Minibinder variants against feruloyl-CoA 6-hydroxylase

The target was feruloyl-CoA 6-hydroxylase from Mesangiospermae, possibly a single domain of it: MLDVVARYSDCMKILAQRLLGLISKSLGLPCSCIEDAVGEFHQNITFSYYPPCPQPELTLGLQSHSDMGAITLLIQDDVRGLQVLKDEKWVTVNPLSDAILVILADQIEIITNGEYRSSIHRAITNAEQPRFSIATFHDPAKTRKVSPAFHPPKYREVMYGNYVSSWYTKGPEGKRNLDALII

The starting minibinder was: SDDNIDPADFEVVEIGGRWYLQRRVSDGRYLLLWPAGASEAETRAWRHSEEARRYIRRQLARLRRFDGLD

This is the structural model for those sequences.
């Protein structure tokens, strides 16, 4: 009864599975290929609170990064703040009412052998309004080995637990940890 | 319901150099609250604030609007 967070998480898991199936089909792979490579999702839901910043031009609410897992599903509020890097330019993702934003993460770049790239993104602040978001992260299990589904591989195989540990050691900025796996 | 989630009941954790409030939802599934840019001390203070309680209630209400996605 108290579990609206759990029900939402289950809906996001189903949506994430469907999206991985569509990516598989787009690449000529069996529909379950990428989903099976990721295995059963470990989920985290993060409620982010970005307070107003007096000098928003001087700081970021969240430094630029890519997500380390497989796929992230994000709900924004109606306050602008999310930017994605496209063609070396920061593009603001305008909030849409009731929309769920799909952010591809590092393990999907590895599995698709670079055919789908993880998104580099950041959060900006503003001086007048707080900004809220709800992100649902879908990750492999820590014991999962992740490798390209295509030959010749462009990325080295990695155990996800080791990938996560590298993030804690090196920090999240850019694609530093993913770039280390490029062959 | 809204009144069943109190930020004071969350564990303060450090992940990747950032401070969060964390609560387990089920096996392999966590809810995190992130007051962006906050230090450890600011996060510990925030978990007891009326601001954090209002914030959580607001986000839970947003999730209830998605309840029909099942």
């Amino acid at each position: 009864m108290l579990d609206v967070v759990a029900r939402y998480s289950d809906c996001m898991k189903i949506l994430a599975q469907r999206l991985l199936g569509l990516i598989s089909k787009s690449l000529g792979l069996p529909c379950s290929c990428i989903e099976d490579a990721v295995g059963e999702f470990h989920q985290n839901i993060t409620f982010s609170y970005y307070p107003p910043c007096p000098q928003p031009e001087l700081t970021l609410g969240l430094q630029s990064h890519s997500d380390m897992g497989a796929i992230t599903l994000l709900i924004q509020d109606d306050v602008r703040g999310l930017q994605v890097l496209k063609d070396e330019k920061w593009v603001t993702v305008n909030p849409l009412s009731d929309a769920i934003l799909v952010i591809l993460a590092d393990q999907i770049e590895i599995i698709t052998n670079g055919e789908y790239r993880s998104s580099i993104h950041r959060a900006i602040t503003n001086a007048e309004q707080p900004r809220f978001s709800i992100a649902t992260f879908h990750d492999p299990a820590k014991t999962r080995k992740v490798s390209p589904a295509f030959h010749p591989p462009k990325y080295r195989e990695v155990m996800y637990g080791n990938y996560v540990s590298s993030w804690y050691t090196k920090g999240p900025e850019g694609k530093r940890n993913l770039d280390a796996l490029i062959i | 319901s809204d009144d069943n989630i109190d930020p004071a009941d969350f564990e303060v954790v450090e992940i990747g150099g950032r401070w969060y409030l964390q609560r387990r939802v089920s096996d392999g599934r966590y809810l995190l609250l992130w007051p962006a840019g906050a230090s450890e001390a600011e996060t510990r203070a925030w978990r007891h604030s009326e601001e954090a309680r209002r914030y959580i209630r607001r986000q839970l209400a947003r999730l209830r609007r998605f309840d029909g996605l099942d």

Nothing here was measured; every structure and outcome is a computed prediction.

Changing the binder's Leu69 to Tyr, in the C-terminal loop, made no real difference in the prediction. The leucine had only grazed the target's Cys11 and Met12, and the tyrosine found no lasting contact, so there was probably little at stake. The starting design remained the running best, the base for each new variant, since an edit was carried forward only if it came out ahead.

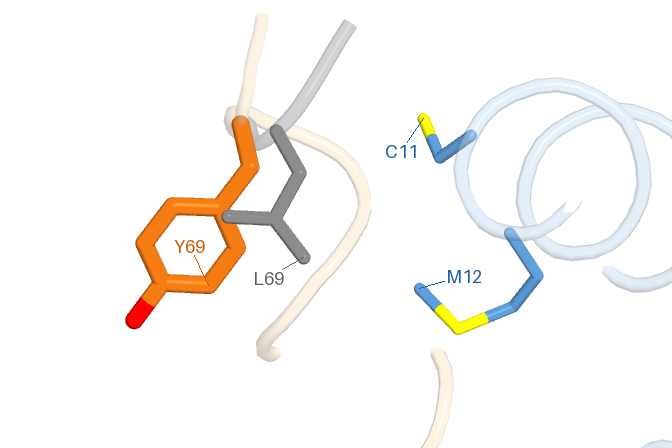
Binder Leu69 to Tyr, with the old side chain in gray, the new one in orange, and target residues Cys11 and Met12 in blue. Throughout, dashed lines are the polar contacts of just the one model drawn; a bond that most other predictions lack is treated as absent in the text.

Leu31 to Glu, in the binder's third strand, was a large predicted loss. The leucine had rested against the target's Ile45 and Phe47, two hydrophobic side chains on a strand. With glutamate, the binder could no longer be placed reliably. A likely reason is that a carboxylate gives up water at great cost, and these nonpolar neighbors offered no polar partner in return.

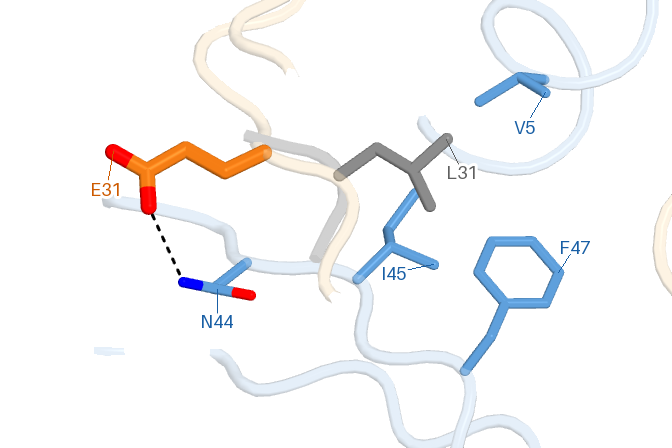
Binder Leu31 to Glu, shown with target Val5, Asn44, Ile45 and Phe47.

The variant with Ala36 to Leu, in a binder loop, came out level with the running best in the prediction. The backbone hydrogen bond to target Tyr49 stayed, and the longer side chain added the target's Pro51 and Gly61 to the existing contact with Tyr50. Elsewhere, binder Gln59 gained a hydrogen bond to the backbone of target Ser133, while binder Val25 and Trp46 lost their packing on target Val5 and Tyr49, respectively. These changes may have offset one another.

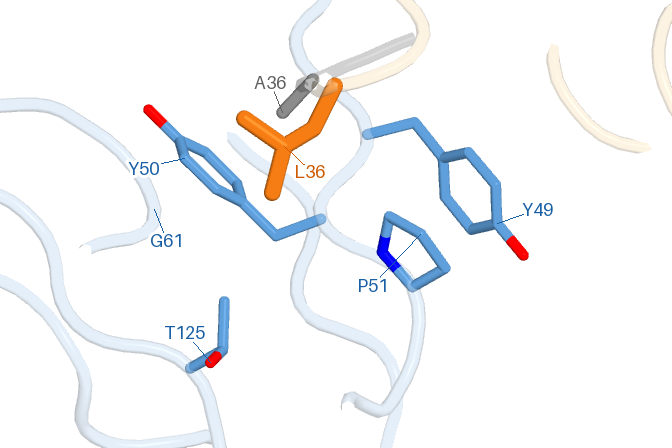
Binder Ala36 to Leu beside target Tyr49, Tyr50, Pro51 and Gly61.

Trp34 to Gln, in the binder's third strand, was predicted to weaken binding. Glutamine kept the backbone hydrogen bonds to target Phe47 and Tyr49 and added a hydrogen bond to Ser48, but it gave up the tryptophan's contacts with target Tyr50 and Leu62. Binder Trp46 also left target Tyr49, and binder Glu51 lost its hydrogen bond to that residue. The new polar contact apparently could not replace the broad surface of the indole ring, and tryptophan was kept.

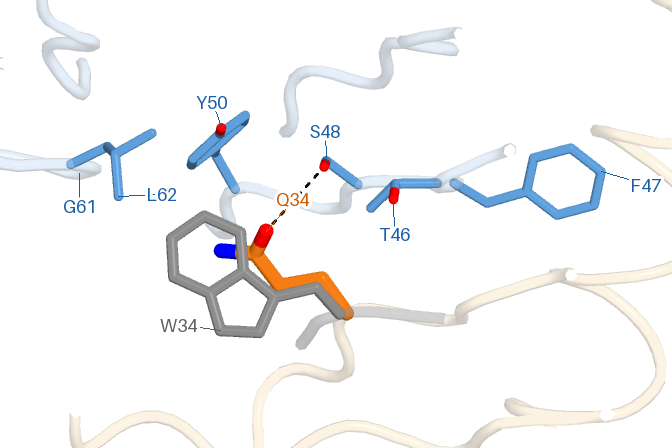
Binder Trp34 to Gln among target Phe47, Ser48, Tyr50 and Leu62.

Phe66 to Val, in the binder's second helix, left predicted binding about the same. The ring had touched the target's Tyr8, Ile75 and Ile100, whereas the shorter valine reached only Ile75. That so much packing could go without a clear cost suggested that it contributed little.

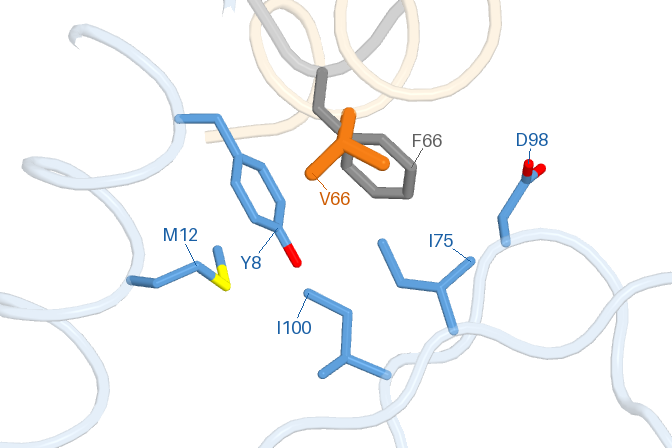
Binder Phe66 to Val, with target Tyr8, Ile75 and Ile100 among the residues drawn.

The binder loop edit Gly16 to Ala brought neither a predicted gain nor a loss. Both residues only brushed the target's Tyr168. The loop seemed to accept the extra methyl group without putting it to use.

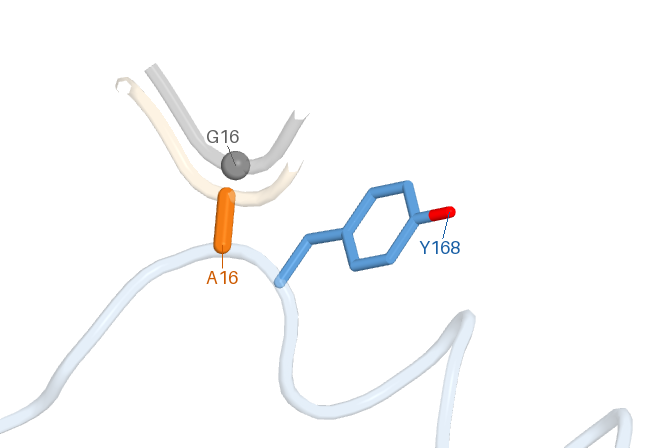
Binder Gly16 to Ala near target Tyr168.

With Leu63 to Lys, in the second helix, the binder came out behind in the prediction. The leucine had sat in a hydrophobic patch formed by target Val5, Tyr8, Phe47 and Ile134. Lysine kept only Tyr8 of these, and instead lay against target Val4 and hydrogen-bonded to its backbone. Nearby contacts went too, including binder Leu60 on target Phe47 and the salt bridge from binder Asp67 to target Arg7. The charged tip probably avoided the patch and unsettled its neighbors along the helix.

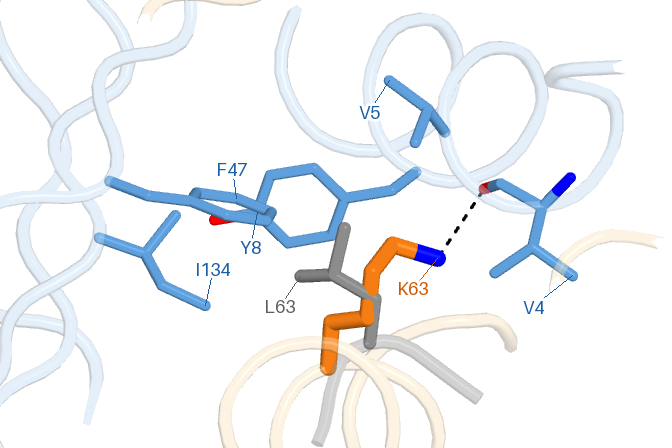
Binder Leu63 to Lys amid target Val4, Val5, Tyr8, Phe47 and Ile134.

Leu63 to Asp, at the same binder position, was predicted to weaken binding greatly. No dependable bound arrangement emerged, so there were no new contacts to compare with those of the leucine. Aspartate holds its charge close to the backbone, and it presumably could neither cover the hydrophobic patch nor reach away from it as the long lysine could.

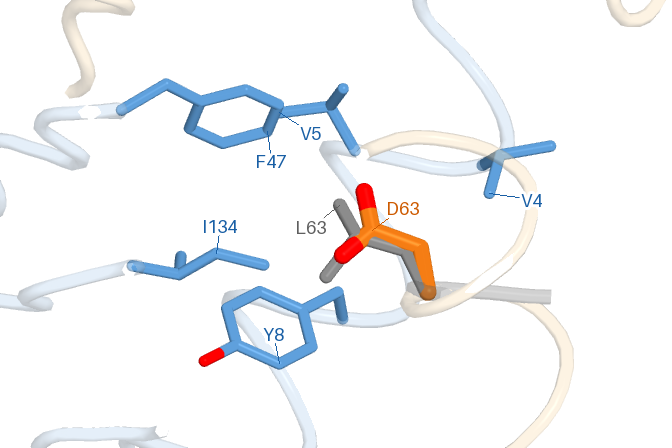
Binder Leu63 to Asp, shown with target Val4, Val5, Tyr8, Phe47 and Ile134.

Tyr30 to Met, in the binder's third strand, came out far behind the running best in the prediction. Tyr30 had paired its backbone with target Gln43 and Ile45. In the variant the binder shifted, and the methionine lay against target Ile45 and Phe47 without those hydrogen bonds. Binder Arg29 took over the backbone pairing with target Gln43 from binder Gly28 and lost its salt bridge to target Asp10, while binder Asp27 gained one to target Lys13. Although the tyrosine had contacted the target through its backbone, its side chain may have helped hold the strand in register.

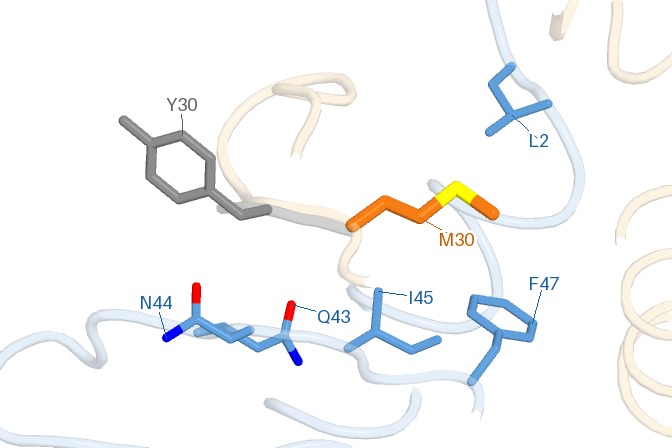
Binder Tyr30 to Met alongside target Gln43, Asn44, Ile45 and Phe47.

Phe66 to Asn, in the binder's second helix, was neutral in the prediction. The small polar side chain gave up the ring's packing and made only glancing contact with target Ile75 and Asp98. As with valine, this implied that the interface did not depend on a large hydrophobic residue here.

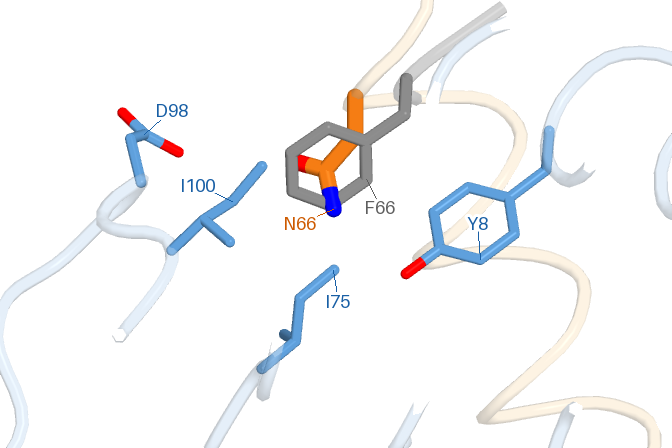
Binder Phe66 to Asn near target Tyr8, Ile75, Asp98 and Ile100.

Changing the binder's Leu63 to Glu gave a large predicted loss. Where leucine had fitted among target Val5, Tyr8, Phe47 and Ile134, glutamate left the binder without a credible placement. Its extra length over aspartate did not help. All three charged replacements fell behind, consistent with a site that favors a nonpolar side chain, and leucine stayed.

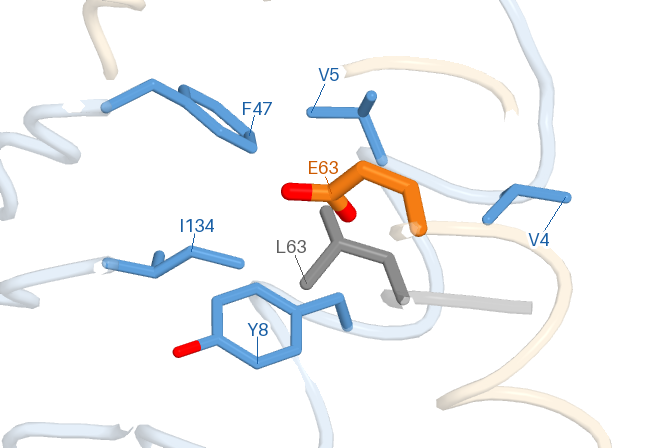
Binder Leu63 to Glu among target Val4, Val5, Tyr8, Phe47 and Ile134.

Asp67 to Leu, in the binder's second helix, was predicted to strengthen binding greatly. The aspartate had formed a salt bridge with target Arg7, whereas leucine packed against both Arg7 and Tyr8. Binder Leu63, a turn away, also gained contact with target Val4, and binder Arg29 with target Ile45. Leucine probably extended the hydrophobic face of the helix, which can be worth more than a salt bridge competing with water. This variant became the running best.

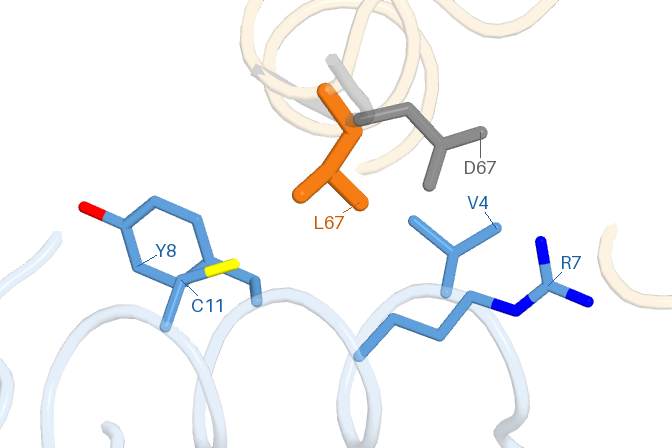
Binder Asp67 to Leu beside target Val4, Arg7, Tyr8 and Cys11.

Tyr55 to Phe, in the same binder helix, came out ahead in the prediction. Removing the hydroxyl ended the hydrogen bonds to the backbone of target Phe47 and Ser48. The ring still lay against target Phe47, Tyr49 and Phe132, and now packed against Ser48 as well. The hydrogen bonds may not have repaid the cost of burying a polar group among aromatic rings. The edit was carried forward with Leu67 in the new running best.

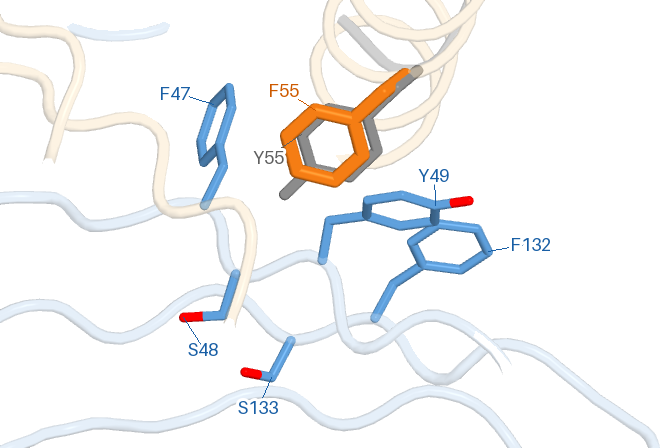
Binder Tyr55 to Phe amid target Phe47, Ser48, Tyr49 and Phe132.

Arg64 to Gln, also in the binder's second helix, produced no clear change in predicted binding. Glutamine kept the contact with target Val4 and added Met1, which binder Ile5 and Leu60 now touched too. Meanwhile binder Asp2 lost its contacts with target Leu2, Asp3 and Val4. One arrangement around the target's N-terminus seemed about as good as the other, and arginine was retained.

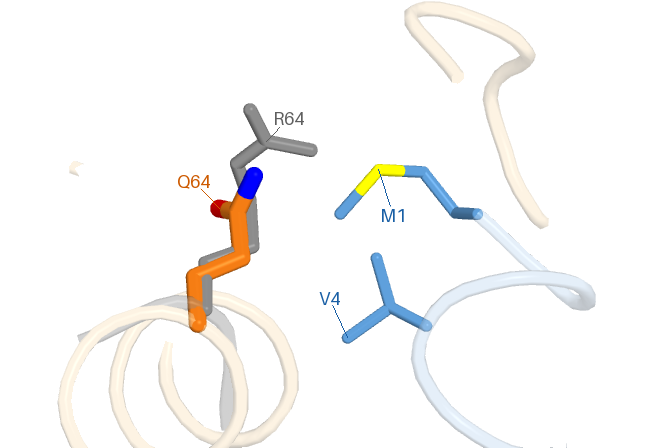
Binder Arg64 to Gln next to target Met1 and Val4.

The binder variant with Leu67 to Val roughly tied with the running best in the prediction. Valine lay against the same target residues, Arg7 and Tyr8, and binder Leu69 picked up a contact with that arginine. A smaller aliphatic side chain apparently served about as well, but with no gain, leucine remained.

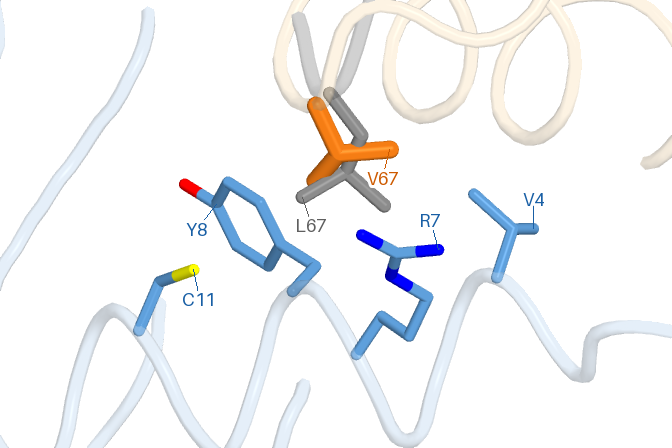
Binder Leu67 to Val, shown with target Val4, Arg7, Tyr8 and Cys11.

Changing the binder's Phe66 to Asp had little predicted effect. In the running best the ring had touched target Tyr8, Met12 and Ile100, while aspartate only skimmed Tyr8 and Ile75. The residue that had been so costly at binder position 63 was thus tolerated about a turn away, perhaps because its charge could stay in water here.

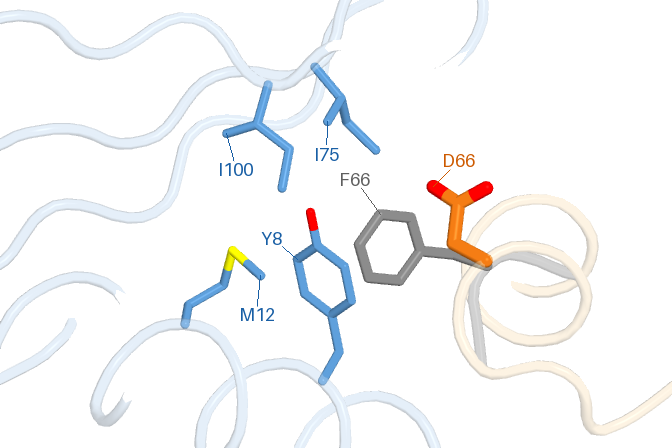
Binder Phe66 to Asp near target Tyr8, Met12, Ile75 and Ile100.

Glu51 to Gln, in the binder's second helix, left the prediction essentially unchanged. Both side chains hydrogen-bonded to target Tyr49 and rested against it, so the interaction did not appear to need a negative charge. Binder Trp46 lost its contact with that tyrosine, and binder Leu31 its contact with target Leu2, at no evident cost.

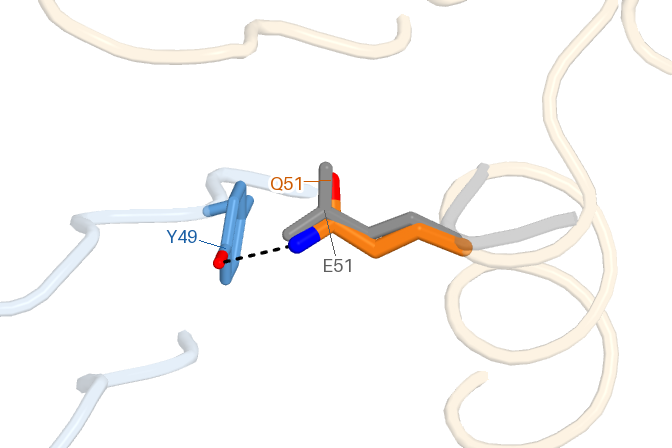
Binder Glu51 to Gln beside target Tyr49.

Arg23 to Phe, in the binder's second strand, was predicted neither to strengthen nor to weaken binding. The ring lay against target Leu2, as the arginine had, while binder Val25 lost contact with that leucine and binder Leu31 with target Val5. Either side chain seemed able to supply the packing, and the running best stood.

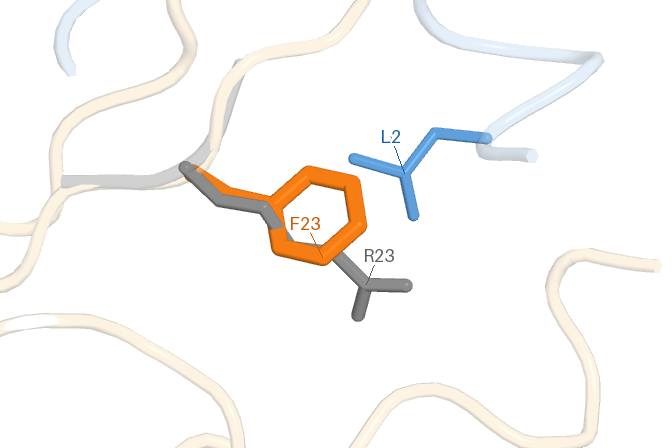
Binder Arg23 to Phe next to target Leu2.

The best design overall carried Asp67 to Leu and Tyr55 to Phe, and came out far ahead of the start in the prediction. Its sequence was: SDDNIDPADFEVVEIGGRWYLQRRVSDGRYLLLWPAGASEAETRAWRHSEEARRFIRRQLARLRRFLGLD

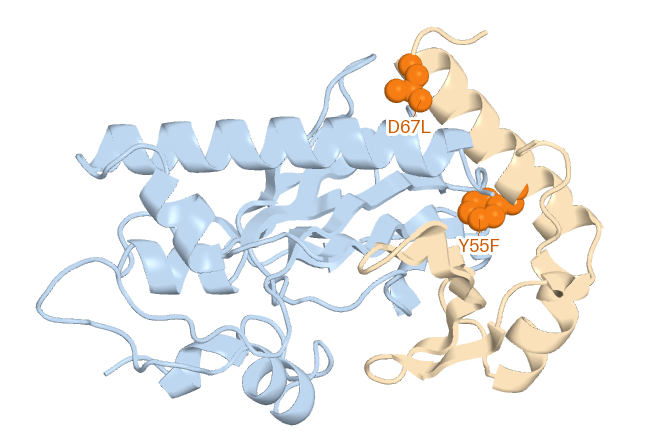
The whole final complex, with the target in pale blue, the binder in pale orange, and the binder's changed side chains, Phe55 and Leu67, as orange spheres.

Taken together, the predictions favored a binder that paired a strand with the target's backbone from Gln43 to Tyr49 and laid a helix over the adjoining hydrophobic surface. On the binder's strand, they favored nonpolar Leu31 against target Ile45 and Phe47, the large aromatic Trp34 against target Tyr50 and Leu62, and Tyr30, possibly for keeping the pairing in register. Each of these was compared with only one alternative. On the binder's helix, they favored phenylalanine over tyrosine at position 55, among the target's aromatic rings; leucine at 63, in the patch around target Val5, Tyr8, Phe47 and Ile134; and leucine or valine at 67, against target Arg7 and Tyr8.

The changes to avoid, by these predictions, were a charge of either sign at binder position 63, glutamate at 31, methionine at 30 and glutamine at 34. At positions 34, 55 and 67, nonpolar packing did better than an alternative offering a hydrogen bond or salt bridge. Binder position 66 accepted aliphatic, polar and acidic side chains alike, and the single edits at 16, 23, 36, 51, 64 and 69 left predicted binding about where it was.